Side-chain swaps in an antibody Fv designed against a Sediminibacterium DUF4833 protein

The target is a DUF4833 domain-containing protein from Sediminibacterium: MPTTMDPQDTFPVPTNIKNQLFYLQRTTNTNTVIYALNINDKGVLDESNPVKVFWIRYPEGGMQKDLNFIQKAFAYGTLSKKNKDGSFTIQLVAYKKKPFTLKKSPLDNTYKLYTLINNKEAEIKRVFIKIDPGGSLFSPNIAYVEMKGKEAISSKPIMERFKP

The starting Fv, numbered sequentially along each chain, is: VH: QVQLVQSGAEVKKPGSSVKVSCKASGGSYSLDSLAYSWVRQAPGQGLEWMGGIFSAIDLTNYAQKFQGRVTITADESTSTAYMELSSLRSEDTAVYYCARYARFINGWVWGQGTTVTVSS VL: DIQMTQSPSSVSTSVGDRVTITCRASQDIDDNLAWYQQKPGKAPKLLIYDATKLVSGVPSRFSGSGSGTDFTLTISTLQPEDFATYYCQQIDTPPYTFGGGTKVDIK

Co-folded model of the target and the binder:
């Protein structure tokens, strides 16, 4: 497949990923974590595990790979909780204090993943972790986390960088 | 830069217990959670995984050989993991290593090791 | 439990030689394999993660290959500081078992 590159940082942009919600990249390499709706062939959401997560290994020809146990449990996996209104609270295991909401979009009635970006409700599309020199292997020097998405109603592009 | 520093060498009698500590030095940057493993190496032998603690999902996992004798805990406020091995036998004489998971390289970074000698 | 069969158990070789060490997993572990170097009296040092990726600062003479069940660590041109014991470890599923080790002696 042809690889589309992000014009800002020249990282690859995932294309043609079924049920994609957002993707996560880090400066260490172009391996990309995909977060996708976990729905079956009949369109039914797995309510016990509504978001599935896997690699796209761009340095290895863009192949899809499963996460191992500790990558799911400690690095890139998610925790989910169904809310009373039928939405789901989704947390990244590595950064639980920035939760996401999985709910149907008012615009097209399909599931989207929302969070606050610049204090506005937005559909998350990309998380990028900028890691600078001067840290350690298990205490990296994170310069910023960047969240890109679209405003929930206007669909205008929106982006925020923060230091976790 | 950041490294794991383990407690000092110990000499123990059979039937007693030992508790080894492992503290991250030089930093405390962590996103939310800690993952530690404990590995031992008897003299002249290979590496043997004993167990680990994965605080993000509140899970402790032990190798079957050590189930019932080993207790692994972590104190996130002090960035310190602990391994306690009870009912010591002479074959428990080994160097005990802690390791901490480095999520961005999908790998383990090791402490310097703690020699435990069990002798009568 | 996933068994890791590592070979050879030892090798005597000369500076400048190519050294090849293999590991076989008892089941498919994808690329979830690490290679470590251990010098006498020291903790193991991570060389290779994800079967093929060099840790920053590890010399390029070290390389890893394989996926699934069969994996190889290669030292293309052995240096005096490479005298050590090497271990593979699967990190797919706990317990995170190790290979038996390969002692590389400089002749």
């Amino acid at each position: 497949m042809p690889t589309t590159m992000d014009p800002q940082d020249t990282f690859p942009v995932p294309t043609n990923i079924k049920n994609q919600l957002f993707y996560l990249q880090r400066t260490t390499n172009t391996n990309t974590v995909i977060y996708a709706l976990n729905i079956n062939d009949k369109g039914v959401l797995d309510e016990s595990n509504p978001v599935k997560v896997f690699w796209i290994r761009y340095p290895e020809g863009g192949m899809q790979k499963d996460l191992n146990f500790i990558q799911k449990a400690f690095a890139y996996g998610t925790l989910s909780k169904k809310n009373k209104d039928g939405s789901f609270t989704i947390q990244l295991v590595a950064y639980k204090k920035k939760p996401f909401t999985l709910k149907k979009s008012p615009l097209d009635n399909t599931y989207k993943l929302y969070t606050l970006i610049n204090n506005k409700e937005a559909e998350i599309k990309r998380v990028f972790i900028k890691i600078d020199p001067g840290g350690s292997l298990f205490s990296p020097n994170i310069a910023y986390v960047e969240m890109k998405g679209k405003e929930a109603i206007s669909s205008k592009p929106i982006m925020e960088r923060f230091k976790p | 830069q950041v490294q794991l520093v383990q407690s000092g060498a110990e000499v123990k009698k059979p039937g007693s217990s030992v508790k080894v500590s492992c503290k991250a030095s030089g930093g405390s940057y962590s996103l939310d959670s800690l993952a530690y493993s404990w590995v031992r190496q008897a003299p002249g032998q290979g590496l043997e995984w004993m167990g680990g603690i994965f605080s993000a999902i509140d899970l402790t996992n032990y190798a079957q050989k050590f189930q019932g004798r080993v207790t692994i805990t972590a104190d996130e406020s002090t960035s310190t993991a602990y391994m306690e091995l009870s009912s010591l036998r002479s074959e428990d004489t080994a160097v005990y290593y802690c390791a901490r998971y480095a999520r961005f390289i999908n790998g383990w970074v090791w402490g310097q090791g703690t020699t435990v000698t069990v002798s009568s | 439990d996933i068994q890791m069969t590592q070979s050879p158990s030892s090798v005597s070789t000369s500076v400048g030689d190519r050294v090849t060490i293999t590991c076989r997993a008892s089941q498919d572990i994808d690329d979830n394999l690490a290679w470590y170097q251990q010098k006498p009296g020291k903790a193991p040092k991570l060389l290779i993660y994800d079967a093929t990726k060099l840790v920053s600062g590890v010399p390029s003479r070290f390389s890893g290959s394989g996926s699934g069940t069969d994996f190889t660590l290669t030292i293309s041109t052995l240096q005096p500081e490479d005298f050590a014991t090497y271990y593979c470890q699967q990190i797919d599923t706990p317990p995170y078992t190790f290979g038996g080790g390969t002692k590389v002696d400089i002749k």

All structures and changes in binding described here are computed predictions, unconfirmed by experiment.

The starting Fv is the first reference. The heavy-chain swap Y101A replaces a CDR-H3 tyrosine that lies against Ile70 and Phe74 in a target helix. Predicted affinity rises, and this mutant becomes the reference. Ala101 still reaches Phe74, while light-chain Tyr96 meets Ile70 and heavy-chain Asn106 gains a hydrogen bond to target Asn68. Removing the bulky ring may let neighboring loops settle around the helix.

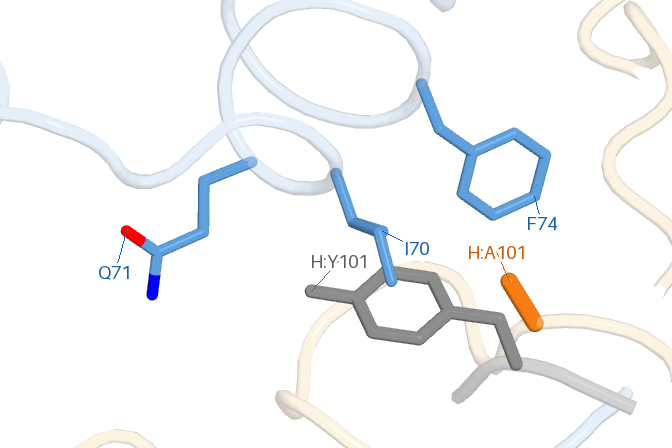
Heavy-chain Y101A near target Ile70, Gln71 and Phe74, with the old side chain gray, the new one orange and target residues blue. Dashes in these pictures mark polar contacts in a single prediction; the text follows the consensus of the predictions, so the two can differ.

Heavy-chain A56M lengthens a CDR-H2 alanine that rests on target Val93. Predicted affinity falls sharply, and the swap is discarded. The mutant yields no reliable bound structure, so its contacts are unknown, but methionine may be too long for the space.

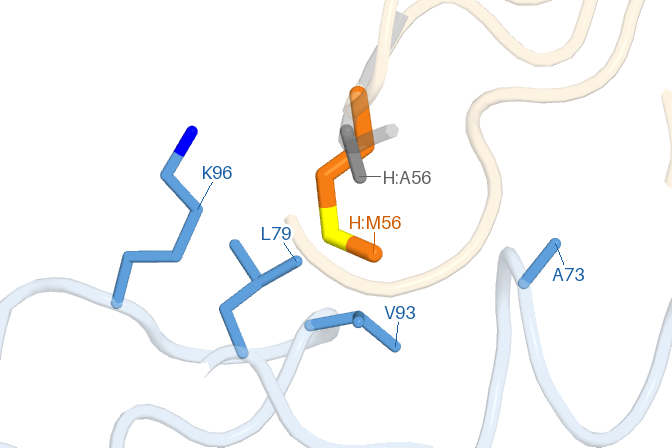
Heavy-chain A56M, laid onto the reference pose, with target Ala73, Leu79, Val93 and Lys96.

In CDR-H1, heavy-chain S33G removes a hydroxyl that hydrogen-bonds to the backbone of target Val93. The result is a large rise in predicted affinity, making this mutant the reference. Gly33 only grazes Phe74, but heavy-chain Asp32 now lies against target Ala94 and Lys96, and heavy-chain Leu31 reaches Pro164. Glycine's small size and backbone freedom probably let the loop fit better, outweighing the lost bond.

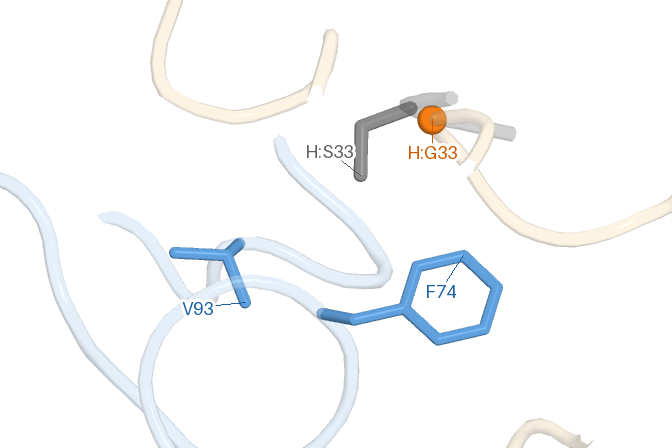
Heavy-chain S33G with target Phe74 and Val93.

Heavy-chain L59I alters the branching of a CDR-H2 leucine that touches target Phe69. Predicted affinity holds steady, and the reference stands. Ile59 makes only slight contact with the ring, which suggests that close packing here contributes little.

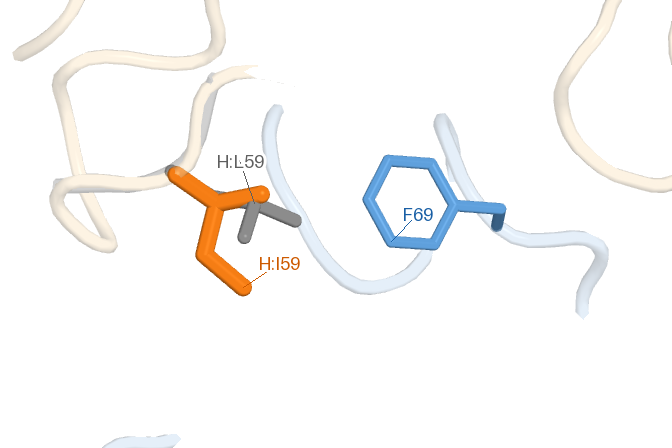
Heavy-chain L59I beside target Phe69.

Heavy-chain A102L enlarges a CDR-H3 alanine in contact with target Phe138. There is no appreciable change in predicted affinity, so alanine stays. Leu102 reaches both Leu137 and Phe138, and other heavy-chain residues also close on Phe138, but heavy-chain Ala101 leaves Ile70 and light-chain Asp92 loses its backbone hydrogen bond to Phe69. Gains on the target's loop may be offset by losses on its helix.

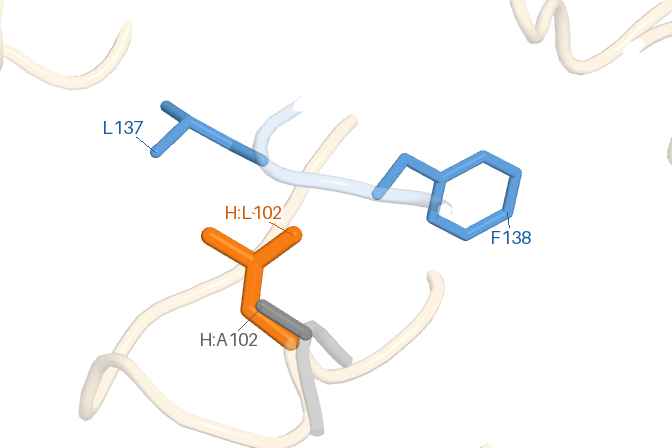
Heavy-chain A102L with target Leu137 and Phe138.

Heavy-chain F54Y adds a hydroxyl to the CDR-H2 ring that sits on target Phe69 and Ile70. This time predicted affinity rises, and the mutant is adopted as the reference. Tyr54 touches the same residues and shows no new hydrogen bond, while heavy-chain Asp32 loses contact with target Tyr95. The contacts do not explain the gain.

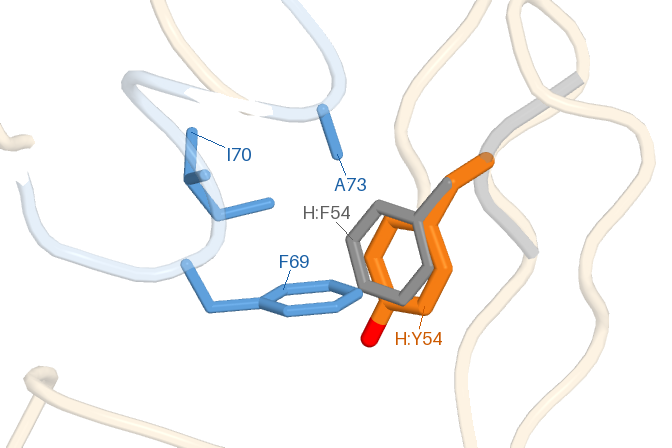
Heavy-chain F54Y with target Phe69, Ile70 and Ala73.

Heavy-chain Y54I trades that ring, still on Phe69 and Ile70, for a branched aliphatic group. Predicted affinity falls, and tyrosine is retained. Ile54 keeps these contacts and adds Ala73 and Phe74, but heavy-chain Ala56 comes away from Val93. A flat aromatic face seems to suit this patch better, even though isoleucine touches more of the helix.

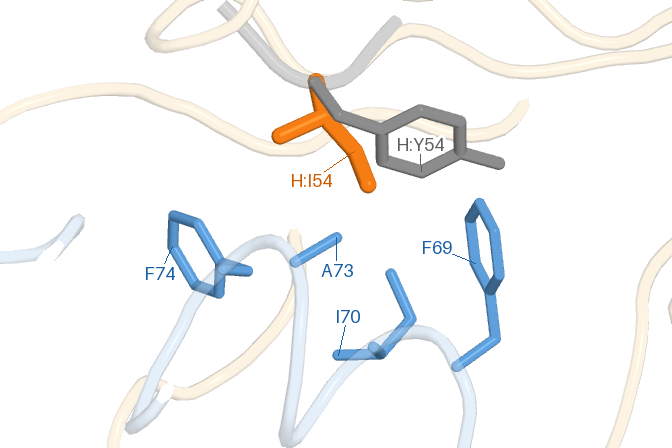
Heavy-chain Y54I with target Phe69, Ile70, Ala73 and Phe74.

Heavy-chain S30P places proline at a CDR-H1 position next to target Pro164. With predicted affinity essentially level, the swap is not kept. Pro30 makes the same contact as serine, so the loop appears to tolerate a stiffer backbone without profiting from it.

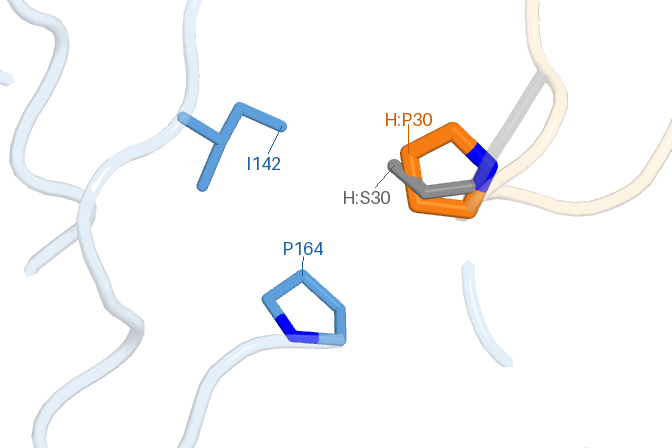
Heavy-chain S30P with target Ile142 and Pro164.

Light-chain D92E extends an acidic CDR-L3 residue whose backbone hydrogen-bonds to that of target Phe69. The reference remains, as predicted affinity hardly moves. Glu92 preserves the bond, as might be expected of an interaction that does not involve the side chain.

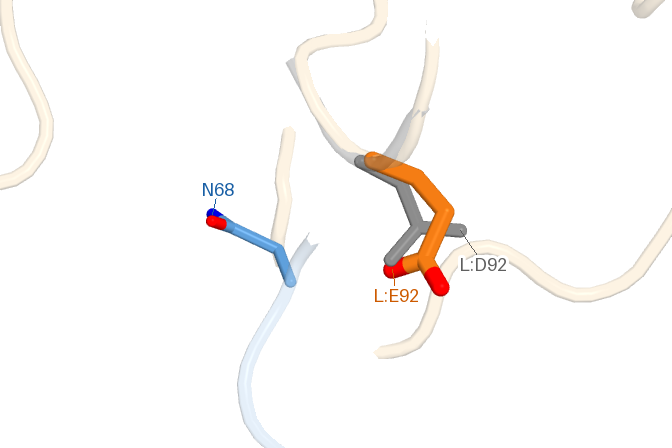
Light-chain D92E near target Asn68.

Heavy-chain G33E puts a long, charged side chain where glycine just brushes target Phe74. A steep fall in predicted affinity follows, and glycine stays. Glu33 only skims Phe74, Val93 and Lys96, forming no salt bridge with the lysine. Heavy-chain Asp32 loses its packing and backbone hydrogen bond with Ala94, and heavy-chain Leu31 leaves Ile142. Since glycine also outperforms serine, a side chain here probably keeps CDR-H1 from seating well.

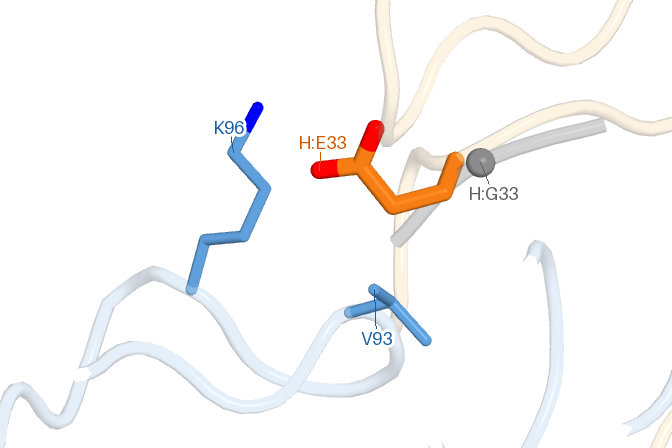
Heavy-chain G33E with target Val93 and Lys96.

Heavy-chain W108F shrinks a CDR-H3 aromatic residue that rests on target Ile70. Predicted affinity is much the same, leaving the reference in place. Phe108 maintains the contact, so the smaller ring seems sufficient. A new salt bridge between light-chain Asp30 and target Arg57 brings no evident net benefit.

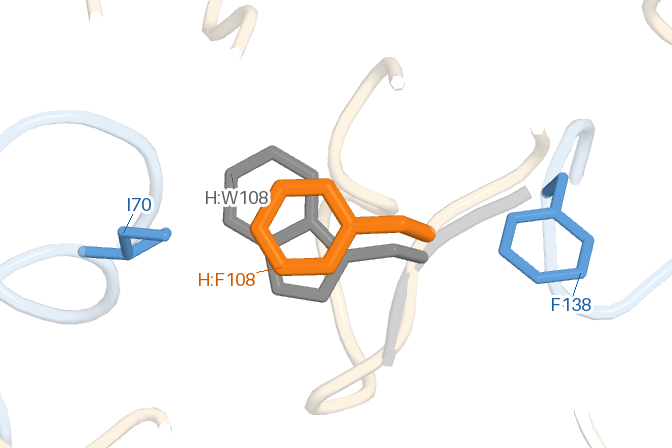
Heavy-chain W108F with target Ile70 and Phe138.

Heavy-chain L59I is now tested alongside Tyr54, again replacing the leucine that touches target Phe69. Predicted affinity neither rises nor falls appreciably, and leucine is kept. Ile59 again makes only glancing contact, so the nearby tyrosine does not seem to make this position more selective.

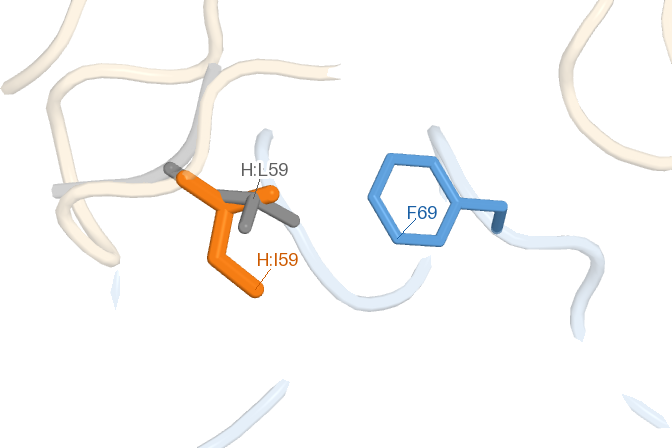
Heavy-chain L59I in the Tyr54 background, beside target Phe69.

Light-chain I91Q introduces a polar side chain at a CDR-L3 residue whose backbone hydrogen-bonds to target Asn68. Little happens to predicted affinity, and the swap is set aside. Gln91 scarcely contacts Asn68, and heavy-chain Asn106 also loses its hydrogen bond to that residue. These bonds may therefore add little net stability.

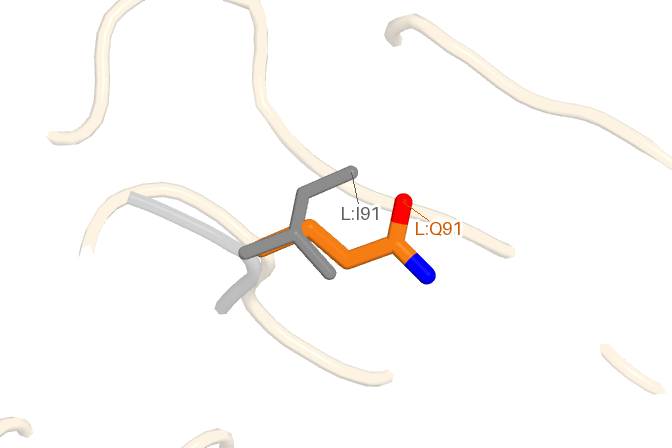
Light-chain I91Q, with no target residue close enough to be drawn.

Heavy-chain Y54D substitutes a short acid for the ring on target Phe69 and Ile70. Predicted affinity falls markedly, and the reference is unchanged. Asp54 loses both contacts and merely grazes Ala73, while heavy-chain Ala56 parts from Val93. A carboxylate is probably too small and too costly to desolvate for this hydrophobic surface, consistent with the order tyrosine, phenylalanine, isoleucine, aspartate from most to least favored.

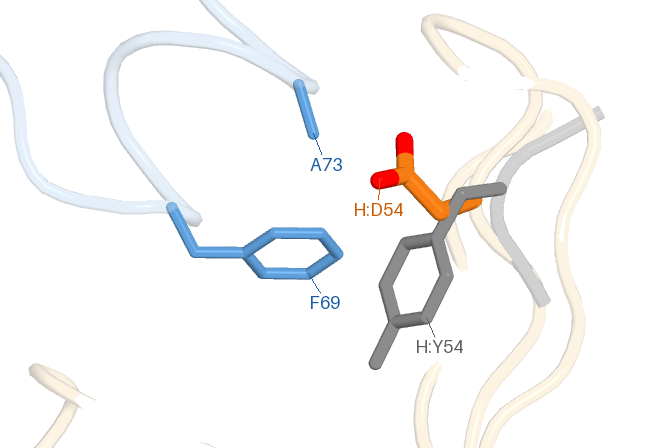
Heavy-chain Y54D, with the reference laid onto the mutant's pose, near target Phe69 and Ala73.

The best design carries heavy-chain S33G, F54Y and Y101A. It has a confidently modelled interface and much higher predicted affinity than the starting Fv, and its sequence is: VH: QVQLVQSGAEVKKPGSSVKVSCKASGGSYSLDGLAYSWVRQAPGQGLEWMGGIYSAIDLTNYAQKFQGRVTITADESTSTAYMELSSLRSEDTAVYYCARAARFINGWVWGQGTTVTVSS VL: DIQMTQSPSSVSTSVGDRVTITCRASQDIDDNLAWYQQKPGKAPKLLIYDATKLVSGVPSRFSGSGSGTDFTLTISTLQPEDFATYYCQQIDTPPYTFGGGTKVDIK

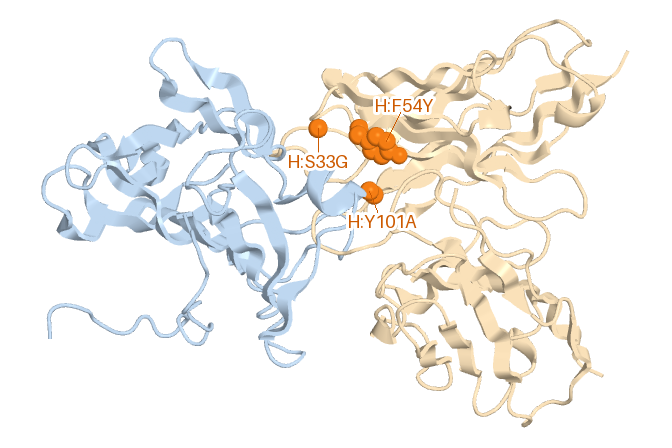
The final complex, with the target pale blue, the Fv pale orange and side chains that differ from the start as orange spheres.

Overall, the predictions favor a binder that fits closely around the target's hydrophobic helix face at Phe69, Ile70 and Phe74 and the loop from Val93 to Lys96. In the heavy chain, this means an aromatic residue at 54, preferably tyrosine, glycine at 33, and alanine at 56 and 101. The modelled interface also relies on heavy-chain Arg103 against Phe74, Ala75 and Ala94, heavy-chain Phe104 among Arg26, Tyr76, Ile129, Ile131 and Pro140, and light-chain Asp30 and Asp31 paired with Lys65 and Arg57, although none of these was varied. Heavy-chain positions 30, 59, 102 and 108 and light-chain positions 91 and 92 tolerate the swaps tested without gain. The predictions disfavor added bulk at heavy-chain 33, 56 and 101, loss of the ring at 54, and acidic side chains at 33 or 54.